Sequence changes in a minibinder against a Bacteroidota FMN reductase

The target is an FMN reductase from Bacteroidota, possibly a single domain of the enzyme.

Target sequence: MSKTAVIFGSSRSEGNTASLAHYIGQQLIAPVFAVGEVSIAPYHYEHIYPAEDGYYALMEQLVKYDRWIMLTPVYWYTMSAQLKLFWDRKSDLLRVRKDLGGKLSGTKLWVICCSSDASEYDHFFTPFRLSAAYLNMDYQNDLHLWGGRVVALMPEVKMRLDAWLEKEFS

Starting minibinder sequence: SREEAENYLQSLVNLAEKFTEEEIEERLKRYFEHFPDLTDEELEELADMLAEKNQRVLKVFERVRAQ

Predicted structure:
Amino acid sequence: MSKTAVIFGSSRSEGNTASLAHYIGQQLIAPVFAVGEVSIAPYHYEHIYPAEDGYYALMEQLVKYDRWIMLTPVYWYTMSAQLKLFWDRKSDLLRVRKDLGGKLSGTKLWVICCSSDASEYDHFFTPFRLSAAYLNMDYQNDLHLWGGRVVALMPEVKMRLDAWLEKEFS
Amino acid sequence: SREEAENYLQSLVNLAEKFTEEEIEERLKRYFEHFPDLTDEELEELADMLAEKNQRVLKVFERVRAQ
Repeated sequence: MSKTAVIFGSSRSEGNTASLAHYIGQQLIAPVFAVGEVSIAPYHYEHIYPAEDGYYALMEQLVKYDRWIMLTPVYWYTMSAQLKLFWDRKSDLLRVRKDLGGKLSGTKLWVICCSSDASEYDHFFTPFRLSAAYLNMDYQNDLHLWGGRVVALMPEVKMRLDAWLEKEFS
Repeated sequence: SREEAENYLQSLVNLAEKFTEEEIEERLKRYFEHFPDLTDEELEELADMLAEKNQRVLKVFERVRAQ
């Protein structure tokens, strides 16, 4: 059965990205995973991590979901540091936890970025598409949303997002 | 699952200030339809969580639960 997880990484647990993630979770009746609230150490060549490192426990939950929607604000033309920590640790899944890495194969991926202005970020999603291909994930589509702190809850943005979700997840 | 049901309620709590009471009620009706197999014990545990986190959501949760 198809199961959807909403995953977001931002510098704040209560910001525009977080609000958008929770709204999507409400619309799709899907759990929301805030990776910035999990202790995730940066990737280490020798795979040595503090006892409180939570990456593998998080991944053990996430591989139960074959549909991932990842959200990030645009920080300096790329993903947040919090999401980047999560994404970089995929290297461990190719070596020390191949059992988890193998479970990503065929997982469908959508990516949403959020910014305050309507600037176009021509290459923003390329790292996600390339990473997904490398992991044998099935990259579906992406979306750029913009406008102040409450853009996700403004009626026009809400209506566009709801239509996009229906199109992508119906 | 009980864990997914809890995650959904936490998500609603995080949005509660952005929703009217009517919007919260609509979402909780969908919630009970989606998680029909929660036991009375599980529902009490979830209500206790809401009591600590958001009284406004708790009020509507108990109202919808009672119908």

All structures and binding effects described here are predicted by computation, and none has been measured in a laboratory.

1. The first variant carries N7R, in the binder's first helix. The starting design has no reliably modelled position on the target, so Asn7 has no known partner. Predicted binding is essentially unchanged, and the starting design remains the parent sequence. The placement is still uncertain with Arg7, which suggests that a longer, positively charged side chain here cannot anchor the binder alone.

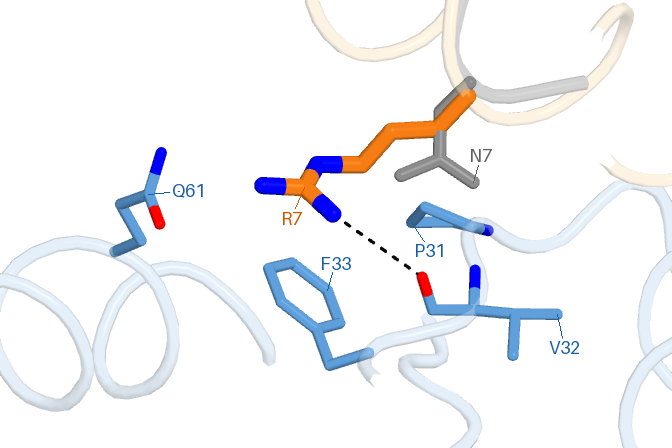
The N7R site near target Pro31, Val32, Phe33 and Gln61, with the old side chain in gray, the new one in orange and target residues in blue. These views use one predicted model apiece and draw its polar contacts as dashes; the discussion ignores those that don't recur across predictions.

2. R27T and H34L alter the binder's second helix, where neither old residue can yet be assigned a contact. The variant scores below the parent sequence and is set aside. Its docking is also uncertain, so contacts offer no explanation, and the effects of the two changes cannot be separated.

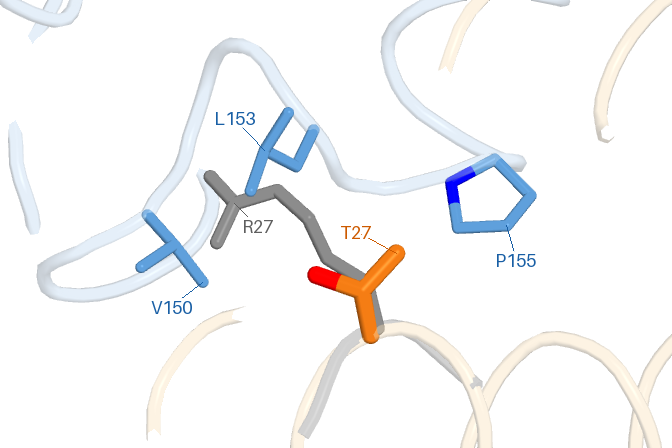
R27T with target Val150, Leu153 and Pro155, the earlier binder superimposed on the variant's pose.

3. L12V shortens a hydrophobic side chain in the first helix, again at a position with no established partner. The variant scores about level with the parent sequence, which is retained. Val12 only grazes target Gln26, probably too little contact to make a difference.

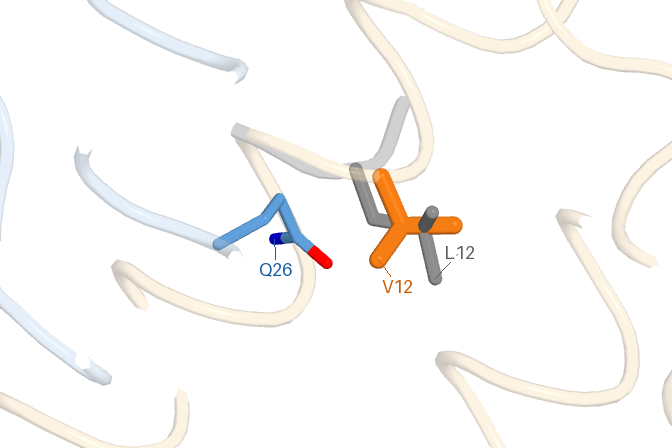
L12V beside target Gln26.

4. N14A replaces a polar residue of the first helix, whose contacts are likewise undefined, with alanine. This change is expected to enhance affinity, and the variant becomes the parent sequence. The binder now has a credible placement, with Ala14 resting against target His22. A methyl group may fit beside the imidazole ring more easily than an amide that must shed water, and alanine also favors helix formation more than asparagine does.

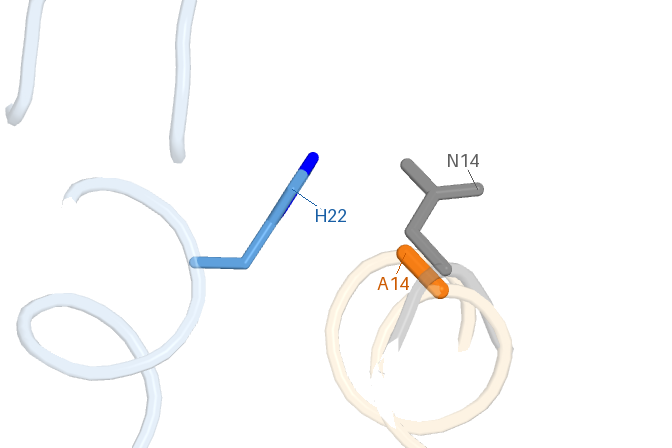
N14A beside target His22.

5. R27T is next made alone, in a parent sequence where binder Arg27 hydrogen bonds to target Gln27. Predicted binding is greatly reduced, and arginine stays. The variant has no dependable docking position. Threonine is probably too short to reach the glutamine, and its branching close to the backbone is poorly suited to a helix.

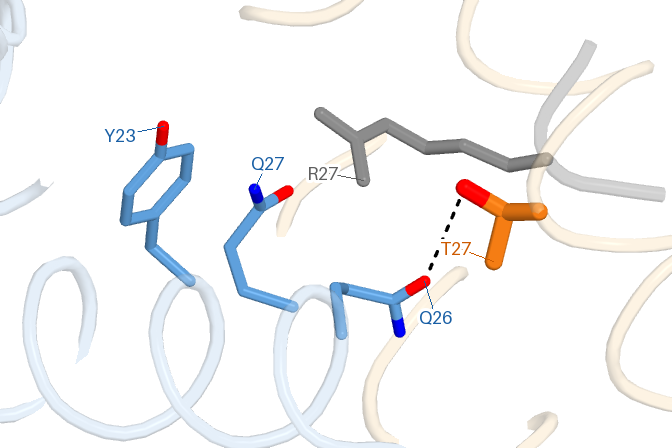
R27T with target Tyr23, Gln26 and Gln27.

6. R30K and F35Q change neighbors of target Ile29. Binder Arg30, in the second helix, lies against it and hydrogen bonds to the backbone of target Gln27, while Phe35 contacts it from the following loop. The pair is expected to reduce affinity and is not kept. The binder's placement again becomes uncertain. Lysine keeps the charge but lacks arginine's broad hydrogen-bonding group, and glutamine offers less nonpolar surface than phenylalanine, so either change could be responsible.

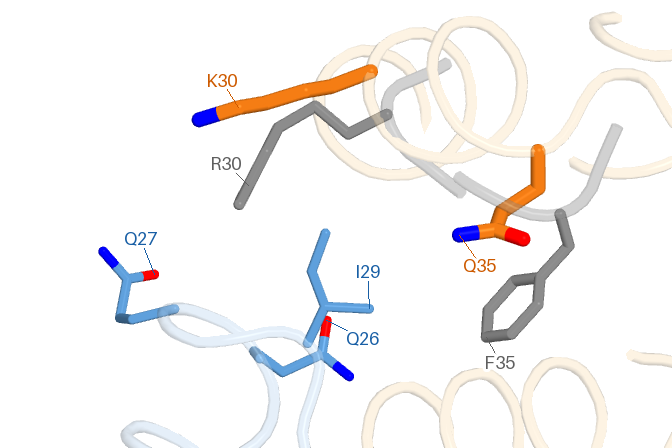
R30K and F35Q with target Gln26, Gln27 and Ile29.

7. H34V exchanges a second-helix histidine, which also leans on target Ile29, for a small hydrophobic residue. The variant scores below the parent sequence and is dropped. Val34 still touches Ile29, so the loss is not simply a missing contact. The flat histidine ring may fit this site better, or valine may weaken the end of the helix.

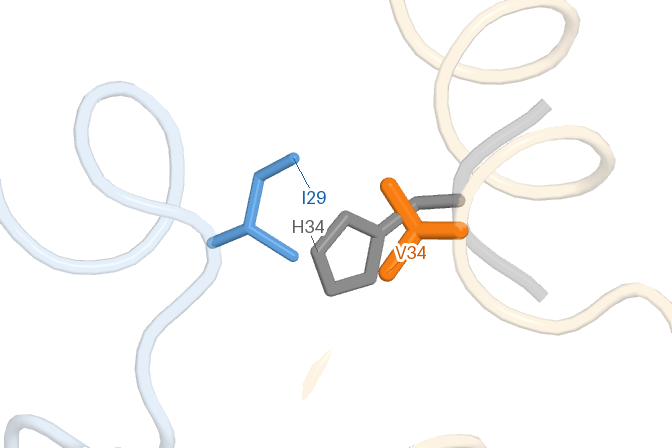
H34V beside target Ile29.

8. A14P and R27F affect one helix each. In the parent sequence, Ala14 sits against target His22 and Arg27 hydrogen bonds to target Gln27. Predicted binding falls sharply, and neither change is retained. No reliable complex is modelled. Proline probably distorts the first helix, while phenylalanine, like threonine before it, cannot reproduce arginine's long polar reach. How much each contributes is unknown.

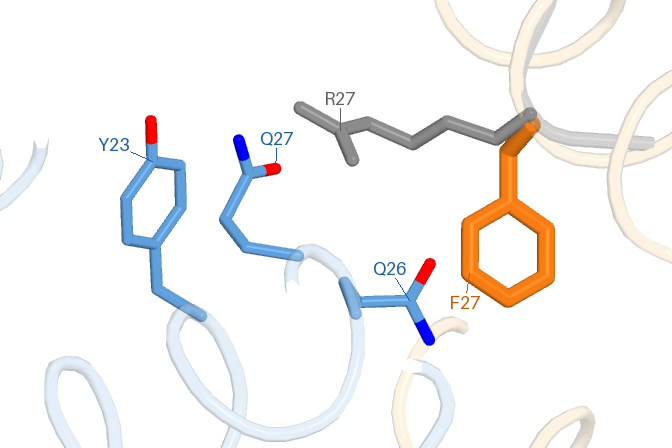
R27F with target Tyr23, Gln26 and Gln27, the variant superimposed on the earlier design's pose.

9. E3N and H34G replace binder Glu3, which only brushes target Gln61 near the start of the first helix, and His34, which contacts target Ile29. This variant scores far below the parent sequence and is discarded. Its position on the target is undefined. Glycine leaves no side chain to cover Ile29 and tends to loosen helices, although losing a negative charge at the start of the first helix may also matter.

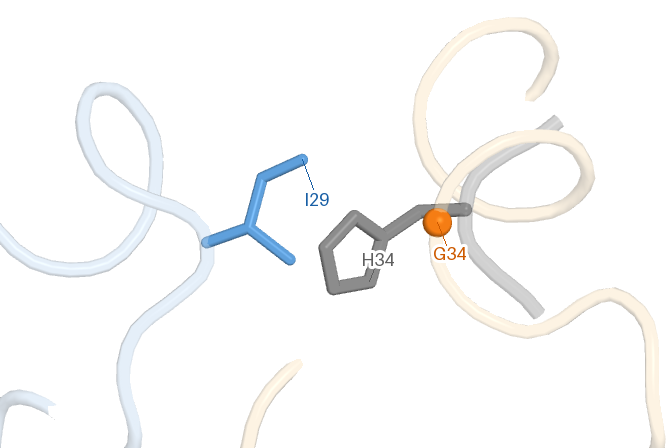
H34G beside target Ile29.

10. N7R returns, now with K18F in the same helix. Binder Asn7 lies against target Pro31 and hydrogen bonds to the backbone of Val32, while Lys18 touches target Leu153. Predicted binding is improved, and both changes enter the parent sequence. Arg7 preserves the asparagine's contacts and also reaches target Phe33, whose aromatic ring is a suitable partner for a guanidinium group. Phe18 contacts Val151 as well as Leu153, a nonpolar patch that plausibly prefers a ring to a charged amine. Neither change can be credited alone, since the earlier neutral result for N7R comes from a binder with no settled placement.

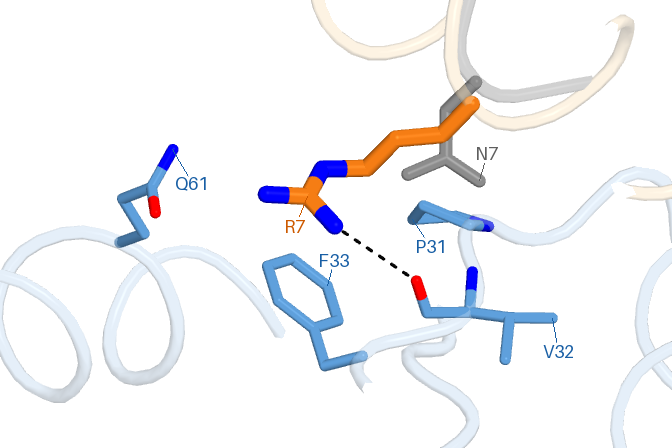
N7R with target Pro31, Val32, Phe33 and Gln61.

11. L15T puts a smaller, polar residue in the first helix, where Leu15 nestles against Ser19, His22 and Tyr23 of a target helix. The change is expected to reduce affinity severely, so leucine is kept. The binder can no longer be placed with confidence. Leu15 appears to be a hydrophobic anchor, and threonine probably leaves its space underfilled while bringing a hydroxyl group into it.

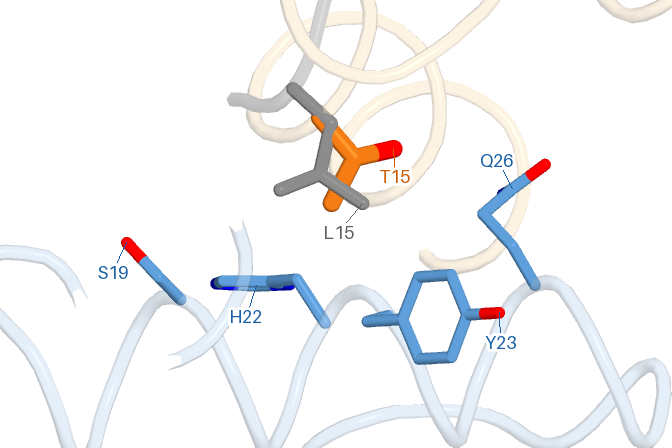
L15T with target Ser19, His22, Tyr23 and Gln26.

12. L12F enlarges binder Leu12, which rests against target Gln26. Predicted binding is much reduced, and the parent sequence stands. Phe12 makes only marginal contact with Gln26, and other contacts along the helix rearrange. Binder Tyr8 gains a hydrogen bond to the backbone of target Ile29 and contacts with Ala30 and Pro31, but Glu4 loses both its hydrogen bond and its packing with target Tyr65, and Arg7 loses its bond to the Val32 backbone. The ring may be too bulky and so shift the helix, which would be consistent with the smaller valine making little difference in the starting design.

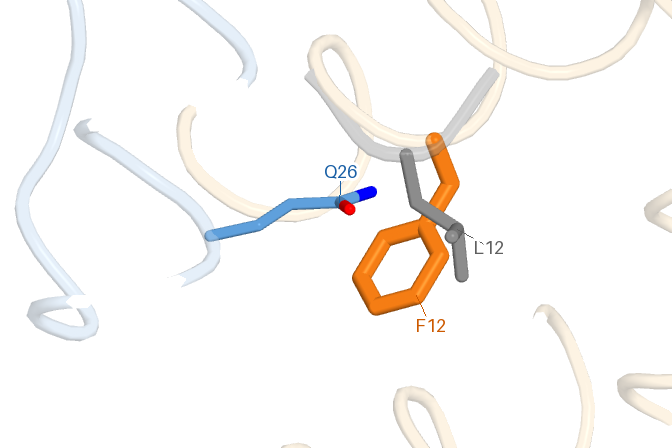
L12F beside target Gln26.

13. Y31F removes a hydroxyl group in the second helix, and D37E lengthens an acidic side chain in the following loop. Neither old residue is in consistent contact with the target. The variant scores above the parent sequence and replaces it. The new residues make no persistent contact either, but binder Arg27 now lies against target Gln26 and Arg30 hydrogen bonds to that residue's backbone, while Tyr8 loses a hydrogen bond to it. The benefit seems indirect, perhaps from a small adjustment of the second helix, and cannot be assigned to either change.

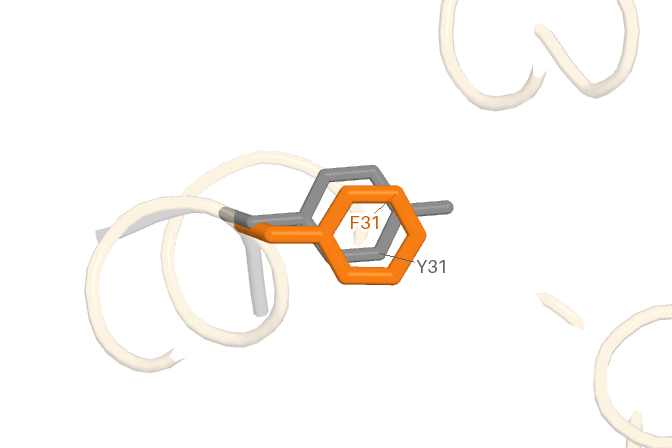
Y31F, with no target residue near enough to be drawn.

14. R30H replaces the binder arginine that now hydrogen bonds to the backbone of both target Gln26 and Gln27 and lies against Ile29. Predicted binding is reduced, and Arg30 is retained. His30 keeps no stable contact with the target, and binder Arg27 and Phe35 lose their packing against Gln26 and Ile29, respectively. Together with the lysine-containing variant, this suggests that the site needs both arginine's length and its guanidinium group to hold the second helix in place.

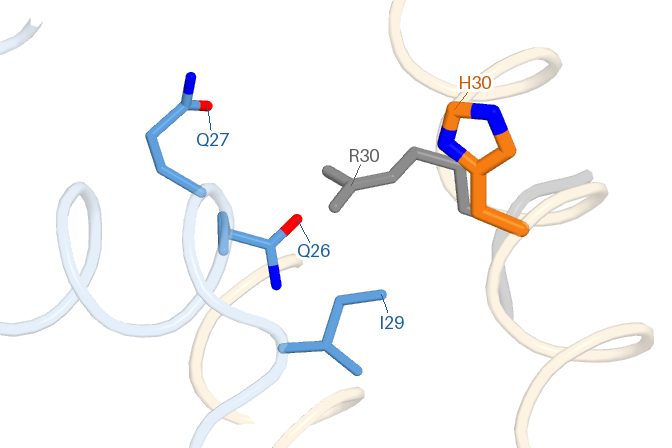
R30H with target Gln26, Gln27 and Ile29.

15. E3D shortens binder Glu3, which has only a glancing contact with target Gln61, while preserving its charge. The change is expected to enhance affinity and is carried forward. Asp3 remains just as peripheral, although Phe18, at the far end of the helix, gains contact with target Ala152. The local contacts do not explain the gain. Aspartate may stabilize the first turn of the helix or subtly alter how it lies.

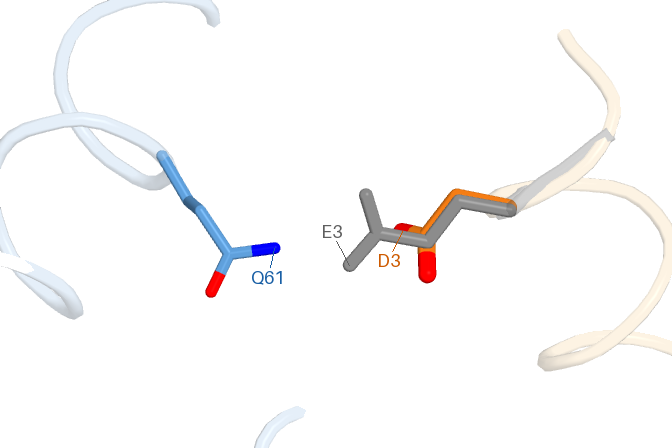
E3D near target Gln61.

16. F19M and H34Y alter binder Phe19, a loop residue with no consistent target contact, and His34, which lies against target Ile29. The variant scores far below the parent sequence and is not adopted. Met19 has no persistent target contact and Tyr34 still touches Ile29, but binder Arg30 loses its hydrogen bond to the Gln27 backbone. The larger tyrosine may displace the second helix, or methionine may disturb the binder's own packing, and this variant cannot distinguish between them.

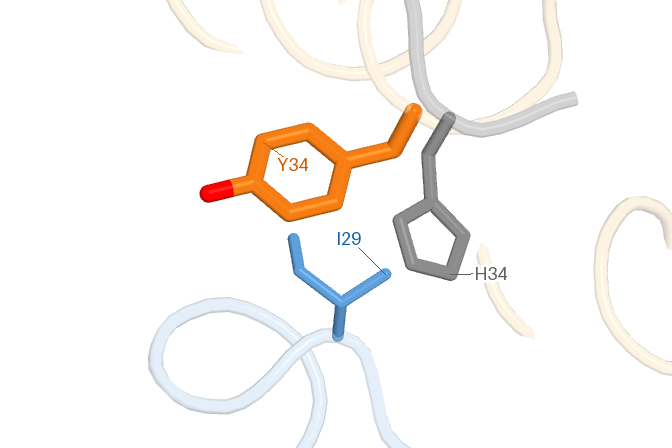
H34Y beside target Ile29.

The best design is variant 15, which carries E3D, N7R, N14A, K18F, Y31F and D37E. It scores far above the starting design, and its interface is modelled with confidence.

Final sequence: SRDEAERYLQSLVALAEFFTEEEIEERLKRFFEHFPELTDEELEELADMLAEKNQRVLKVFERVRAQ

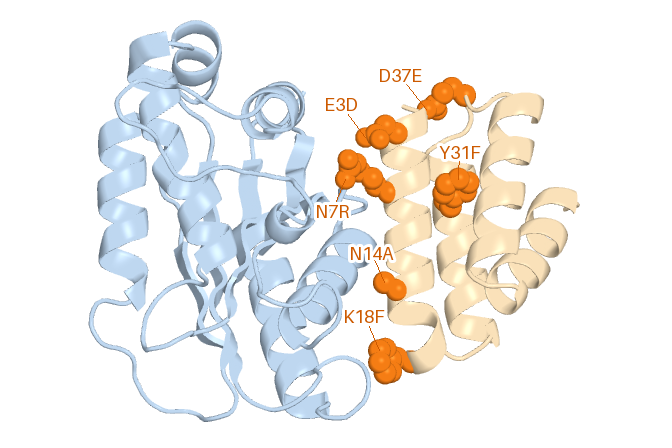
The final complex, with the target in pale blue, the binder in pale orange and side chains that differ from the start as orange spheres.

The predictions favor a binder that covers the target helix from Ser19 to Gln27 and the loop after it. On the binder's first helix, this means a small, helix-forming Ala14 against His22, a hydrophobic Leu15 against Ser19, His22 and Tyr23, and a moderately sized Leu12 against Gln26. Binder Ser11 hydrogen bonds to His22, and Tyr8 lies over Gln26 and Ile29, although neither is varied here. At one end of this helix, the acidic Glu4 forms a salt bridge with target Lys3 and a hydrogen bond with Tyr65, while Arg7 reaches Pro31, Phe33 and the Val32 backbone. At the other end, the nonpolar Phe18 meets the target loop at Ala152.

On the second helix, the predictions favor long hydrogen-bond donors, with Arg27 engaging target Gln26 and Gln27 and Arg30 binding their backbone. Binder His34 and Phe35 supply rings to cover Ile29, and every variant that replaces His34 or either arginine scores lower, though often alongside a second change. The same results argue against a bulky ring at position 12, a small polar residue at position 15 and, less certainly, proline or glycine within the contacting helices. Conservative changes at or beyond the edge of the interface, such as E3D and the Y31F and D37E pair, can still improve predicted binding.